# Fitting a nanobody to a type 11 methyltransferase

The target was a type 11 methyltransferase from Flavobacteriaceae, or possibly one domain of it.

Target sequence: MHRPNPIEIFKTNVEDESTAVRTVNALHENFKNVCANFDLEDCDRILRVESLDGNFLLHEIQQFLNNLNLEVQLIMD

Starting nanobody: QVQLQESGGGLVQPGGSLRLSCAASGRTLSGYWVSWFRQAPGKEREFVAVAFWGVGNTFYADSVQGRFTVSRDDAKNTVYLQMNSLKPEDTAVYYCAITTPLRRLWEPRYWGQGTQVTVSS

All structures and binding effects described here were predicted by computation, and none was measured in a laboratory.

## Step 1: W106L

Trp106, in the binder's CDR3 loop, lay against target Glu50. Swapping it for leucine reduced predicted binding, and the starting design remained the incumbent, the best design so far. The variant could not be placed reliably on the target. Leucine probably offered too little surface to replace the broad indole ring.

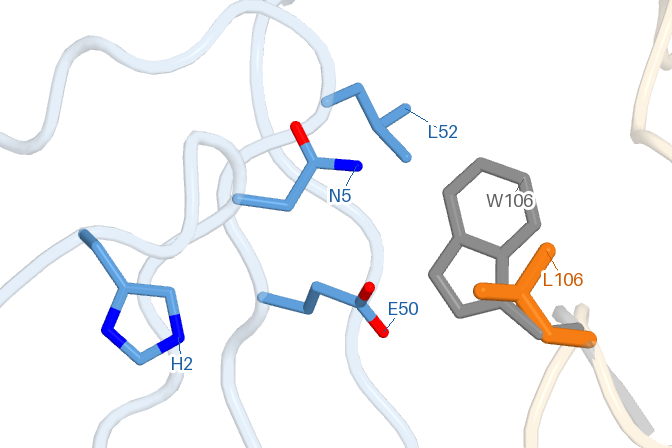
W106L near target Glu50 and Leu52, with the old side chain in gray, the new one in orange and target residues in blue. Each close-up shows one of several predicted models, with close polar atoms joined by dashes; the discussion ignores those that don't recur across predictions.

## Step 2: L105Y

The neighboring CDR3 residue, Leu105, rested on target Cys35 and was changed to tyrosine. Predicted binding was weaker, so leucine stayed. No dependable bound arrangement emerged, although a rigid aromatic ring may have been too bulky for the space beside Cys35.

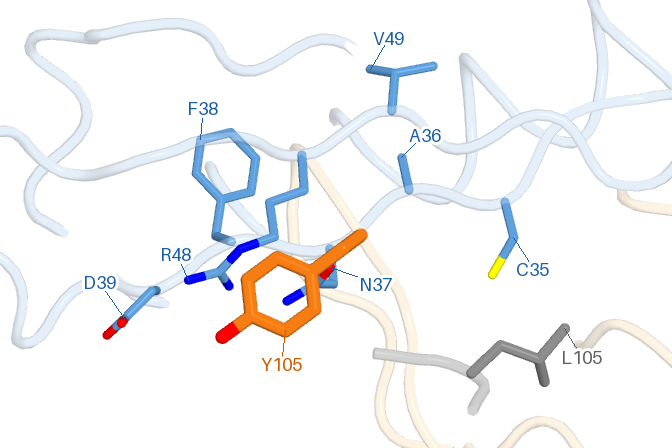
L105Y laid onto the earlier design's pose, near target Cys35, Asn37 and Arg48.

## Step 3: R103E

Arg103 in CDR3 only grazed target Asn37 and Phe38. Reversing its charge with glutamate greatly improved predicted binding, and the variant became the incumbent.

Glu103 brushed the same residues just as lightly, so direct contacts did not explain the gain. Charges act at a distance, however, and an acidic side chain may have eased repulsion around binder Arg104 and target Arg48, or favored a better loop shape.

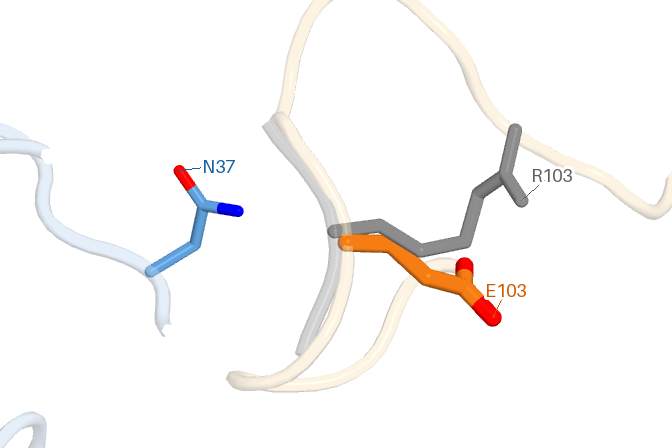
R103E beside target Asn37.

## Step 4: F52L

In CDR2, Phe52 leaned on target His28. Replacing it with leucine was expected to hurt binding, and the swap was dropped. Leu52 still reached His28, but probably made a poorer partner for the imidazole, having neither a flat ring to lay against it nor a polar group to bond with it.

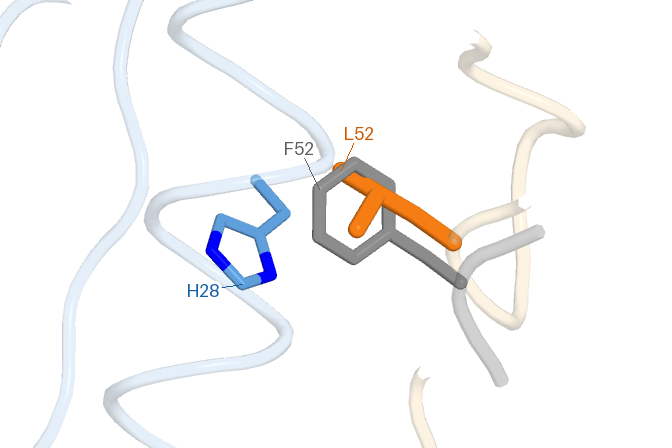
F52L next to target His28.

## Step 5: F59Y

Phe59 in CDR2 touched target Leu52, and a swap to tyrosine added a hydroxyl to its ring. Predicted binding was essentially unchanged, and the incumbent kept phenylalanine. Tyr59 preserved the packing and formed a hydrogen bond to the Leu52 backbone. That bond may only have repaid the cost of taking the hydroxyl out of water.

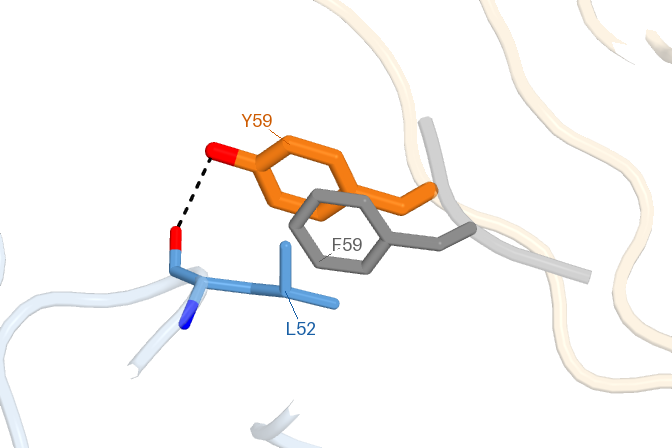
F59Y alongside target Leu52.

## Step 6: R104E

Arg104 in CDR3 formed a salt bridge with target Glu50 while pressing against the like-charged target Arg48. With glutamate in its place, predicted binding stayed about level, so arginine was retained. Glu104 made only glancing contact with target Asn37 and Arg48. Losing the salt bridge and relieving the repulsion plausibly cancelled out.

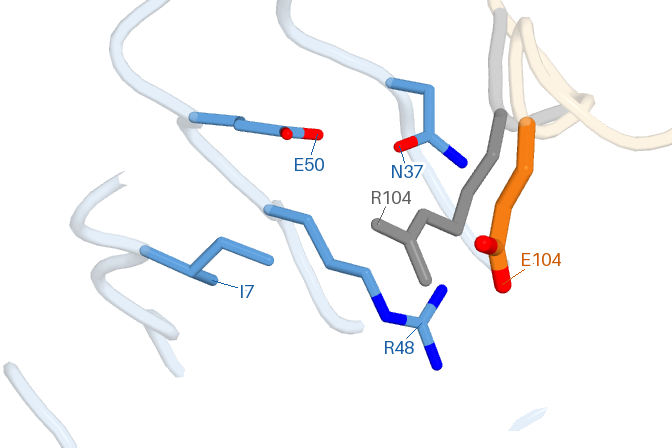
R104E among target Asn37, Arg48 and Glu50.

## Step 7: L102V

Leu102 in CDR3, which sat against target Glu17 and Leu40, was shortened to valine. Predicted binding was much weaker, and the incumbent stood. The variant's position on the target was uncertain. Valine, shorter and branched close to the backbone, probably could not reach the surface that leucine had covered.

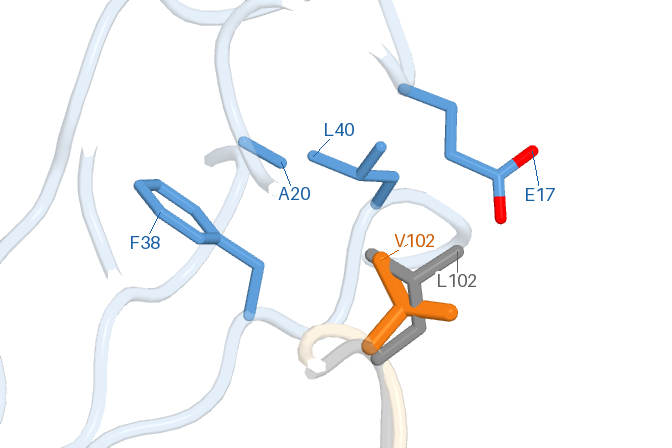
L102V with target Glu17, Ala20, Phe38 and Leu40.

## Step 8: L105Q

Glutamine replaced binder Leu105, the CDR3 partner of target Cys35. The swap reduced predicted binding and was set aside. Gln105 still met Cys35, which suggested that the chemistry of the contact mattered: an amide is costly to bury unless it finds hydrogen-bond partners.

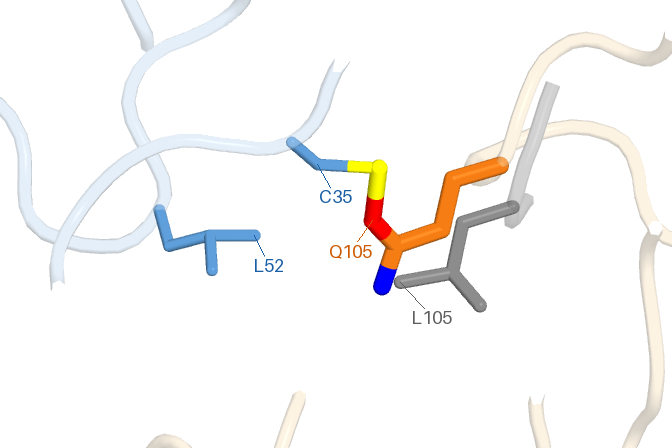
L105Q near target Cys35 and Leu52.

## Step 9: L105Y with Glu103 present

Binder Leu105, still against target Cys35, was again swapped for tyrosine, now in the design carrying R103E. Predicted binding was sharply reduced, and leucine remained. As before, the model gave no trustworthy placement. Losses in both backgrounds pointed to a local problem, most likely the size of the ring.

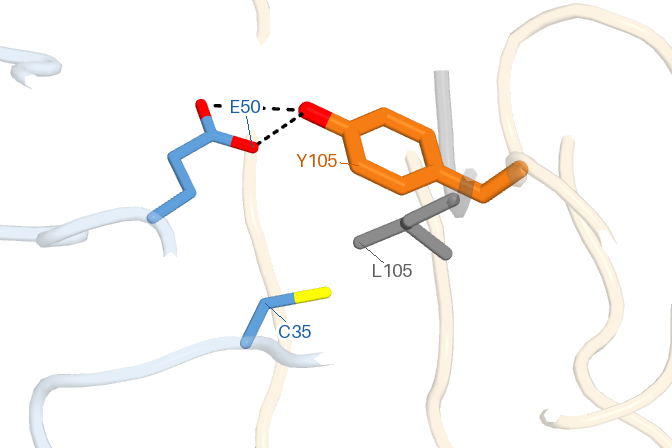
L105Y with target Cys35 and Glu50.

## Step 10: L102F

Binder Leu102, in contact with target Glu17 and Leu40, was enlarged to phenylalanine. Predicted binding was stronger, and L102F joined R103E in the incumbent.

The ring kept the old contacts and extended to target Ala20, Val21 and Phe38, spanning a largely hydrophobic patch between helix and strand. Binder Arg104 also no longer held its charge close to target Arg48. Together with the valine result, this suggested that the site rewarded a side chain large enough to fill it.

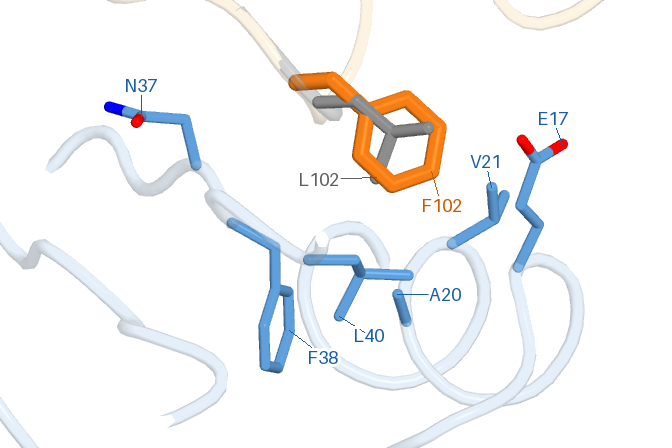
L102F amid target Glu17, Ala20, Val21, Phe38 and Leu40.

## Step 11: V55T

Val55 in CDR2 lay on target Glu29 and was exchanged for threonine, which is similar in shape but polar. The swap made little difference to predicted binding and was not adopted. Thr55 held the Glu29 contact, while binder Trp106 gained packing against target Glu50. Shape apparently mattered more than polarity at position 55.

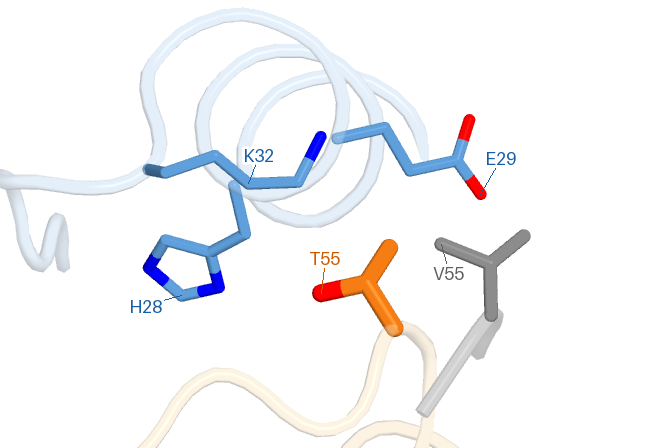
V55T beside target His28, Glu29 and Lys32.

## Step 12: F52N

By this point, Phe52 in CDR2 touched target His28, Cys35 and Leu52. Changing it to asparagine improved predicted binding, and the new incumbent carried F52N, L102F and R103E.

Asn52 formed a hydrogen bond to His28. Around it, binder Trp33 left target Val24 and gained Cys35, while binder Val55 picked up target His28 and Lys32. Since leucine had fared poorly here, shrinking the side chain was unlikely to be enough. The polar bond and the resettling of its neighbors were the likelier causes.

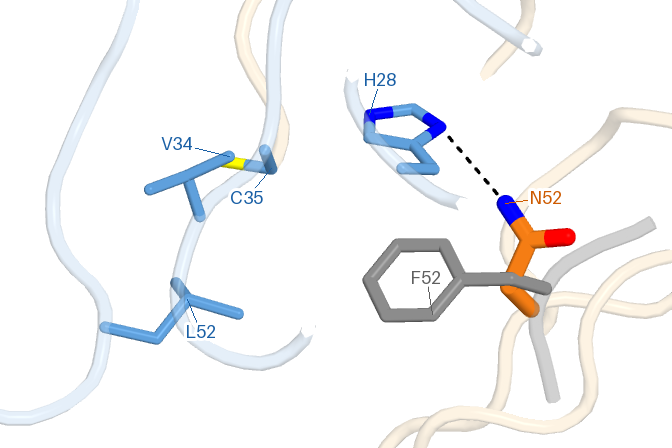
F52N with target His28, Val34, Cys35 and Leu52.

## Step 13: E103T

Glu103 in CDR3, which only skimmed target Asn37, was swapped for uncharged threonine. Predicted binding was weaker, so glutamate stayed. Thr103 had the same faint contact, leaving no direct explanation at the interface, but the loss was consistent with a benefit from negative charge at this position.

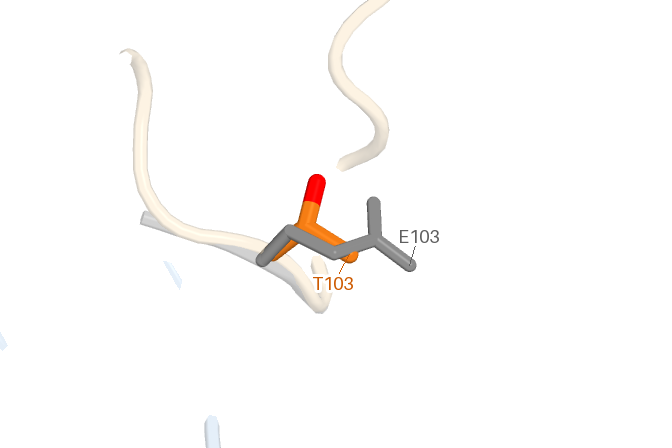
E103T, with no target residue near enough to be drawn.

## Step 14: V55T with Asn52 present

Binder Val55 now touched target His28, Glu29 and Lys32, and was again replaced by threonine. Predicted binding hardly moved, and valine was kept. Thr55 retained His28 and Glu29 but lost Lys32. Elsewhere, binder Leu105 parted from target Leu52, and the charge of binder Arg104 drew away from target Arg48. The lost packing and eased repulsion may have balanced.

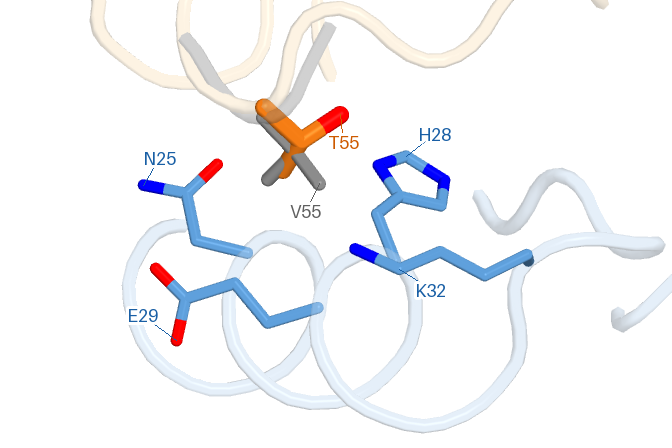
V55T near target Asn25, His28, Glu29 and Lys32.

## Step 15: W33H

Trp33 in CDR1 spanned target His28 and Cys35. A swap to histidine was expected to hurt binding severely and was discarded. His33 reached only His28. Binder Asn52 also lost its hydrogen bond, and binder Val55 lost its contacts with target His28 and Lys32. The large indole therefore seemed to support the placement of CDR2 as well as making its own contacts.

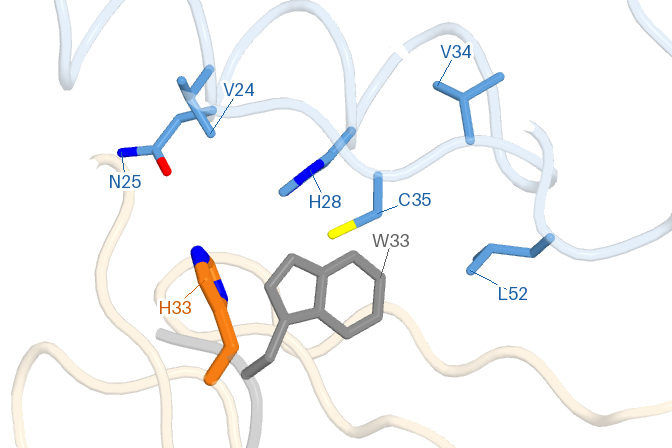
W33H among target Val24, His28 and Cys35.

## Step 16: L105P

Leu105 in CDR3, now lying against target Cys35 and Leu52, was changed to proline. Predicted binding was far weaker, leaving the incumbent in place. Pro105 kept Cys35 but lost Leu52. Besides having a shorter reach, proline restricts the backbone and lacks an amide hydrogen, so it may have strained the loop.

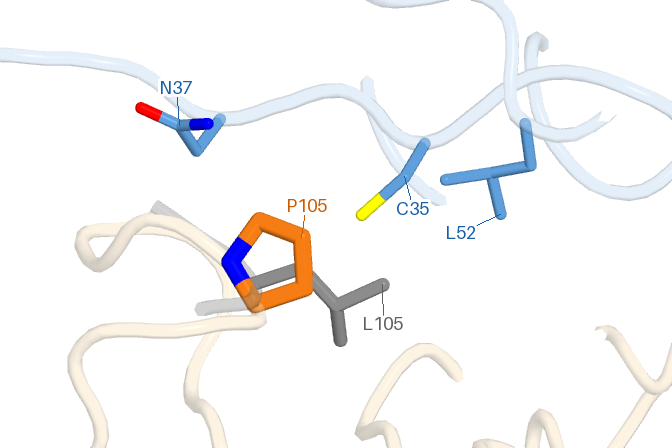
L105P beside target Cys35, Asn37 and Leu52.

## Step 17: E103R

Binder Glu103, still in marginal contact with target Asn37, was returned to the original arginine. This greatly reduced predicted binding, and glutamate was retained. Arg103 scarcely met Asn37 either, so contacts again offered no answer. The order of preference, from glutamate through threonine to arginine, supported an electrostatic reading.

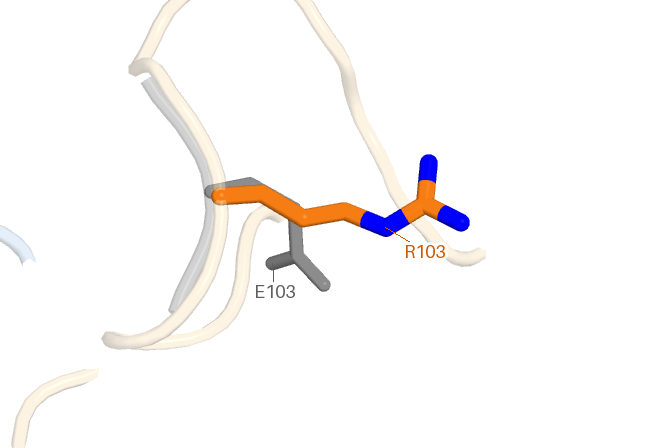
E103R, with no target residue within drawing range.

## The resulting design

The best design overall combined F52N, L102F and R103E. Its predicted binding was far stronger than that of the starting nanobody, although the modelled interface carried only moderate confidence.

Final nanobody: QVQLQESGGGLVQPGGSLRLSCAASGRTLSGYWVSWFRQAPGKEREFVAVANWGVGNTFYADSVQGRFTVSRDDAKNTVYLQMNSLKPEDTAVYYCAITTPFERLWEPRYWGQGTQVTVSS

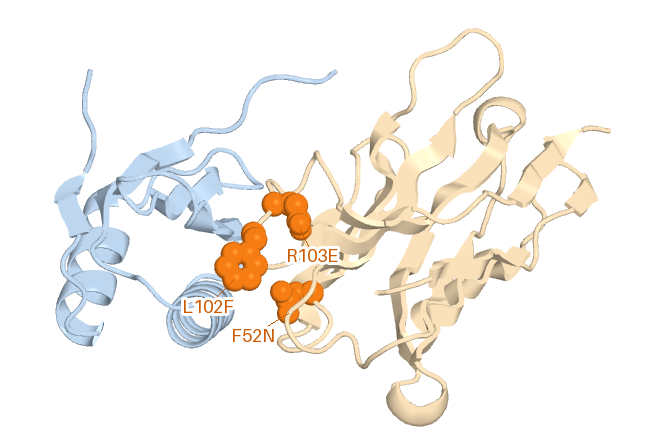
The whole final complex, with the target in pale blue, the binder in pale orange and the side chains changed by F52N, L102F and R103E as orange spheres.

## What this target wanted from a binder

In CDR3, the predictions favored a large hydrophobic side chain at 102, where phenylalanine covered the patch around target Ala20, Val21, Phe38 and Leu40. They preferred leucine at 105, against target Cys35 and Leu52, and tryptophan at 106, which ended up hydrogen-bonded to target Glu50. They also strongly favored an acidic residue at 103, despite its minimal contact.

Around target His28, the preferred pairing was a broad tryptophan at binder position 33 and a small, hydrogen-bonding asparagine at 52. Binder Pro101 and Asn57 bonded to the backbones of target Phe38 and His28, respectively, but neither was varied. Binder positions 55, 59 and 104 tolerated the alternatives tried without clear gain.

The predictions argued against positive charge at binder position 103, smaller side chains at 33, 102 or 106, leucine at 52, and tyrosine, glutamine or proline at 105.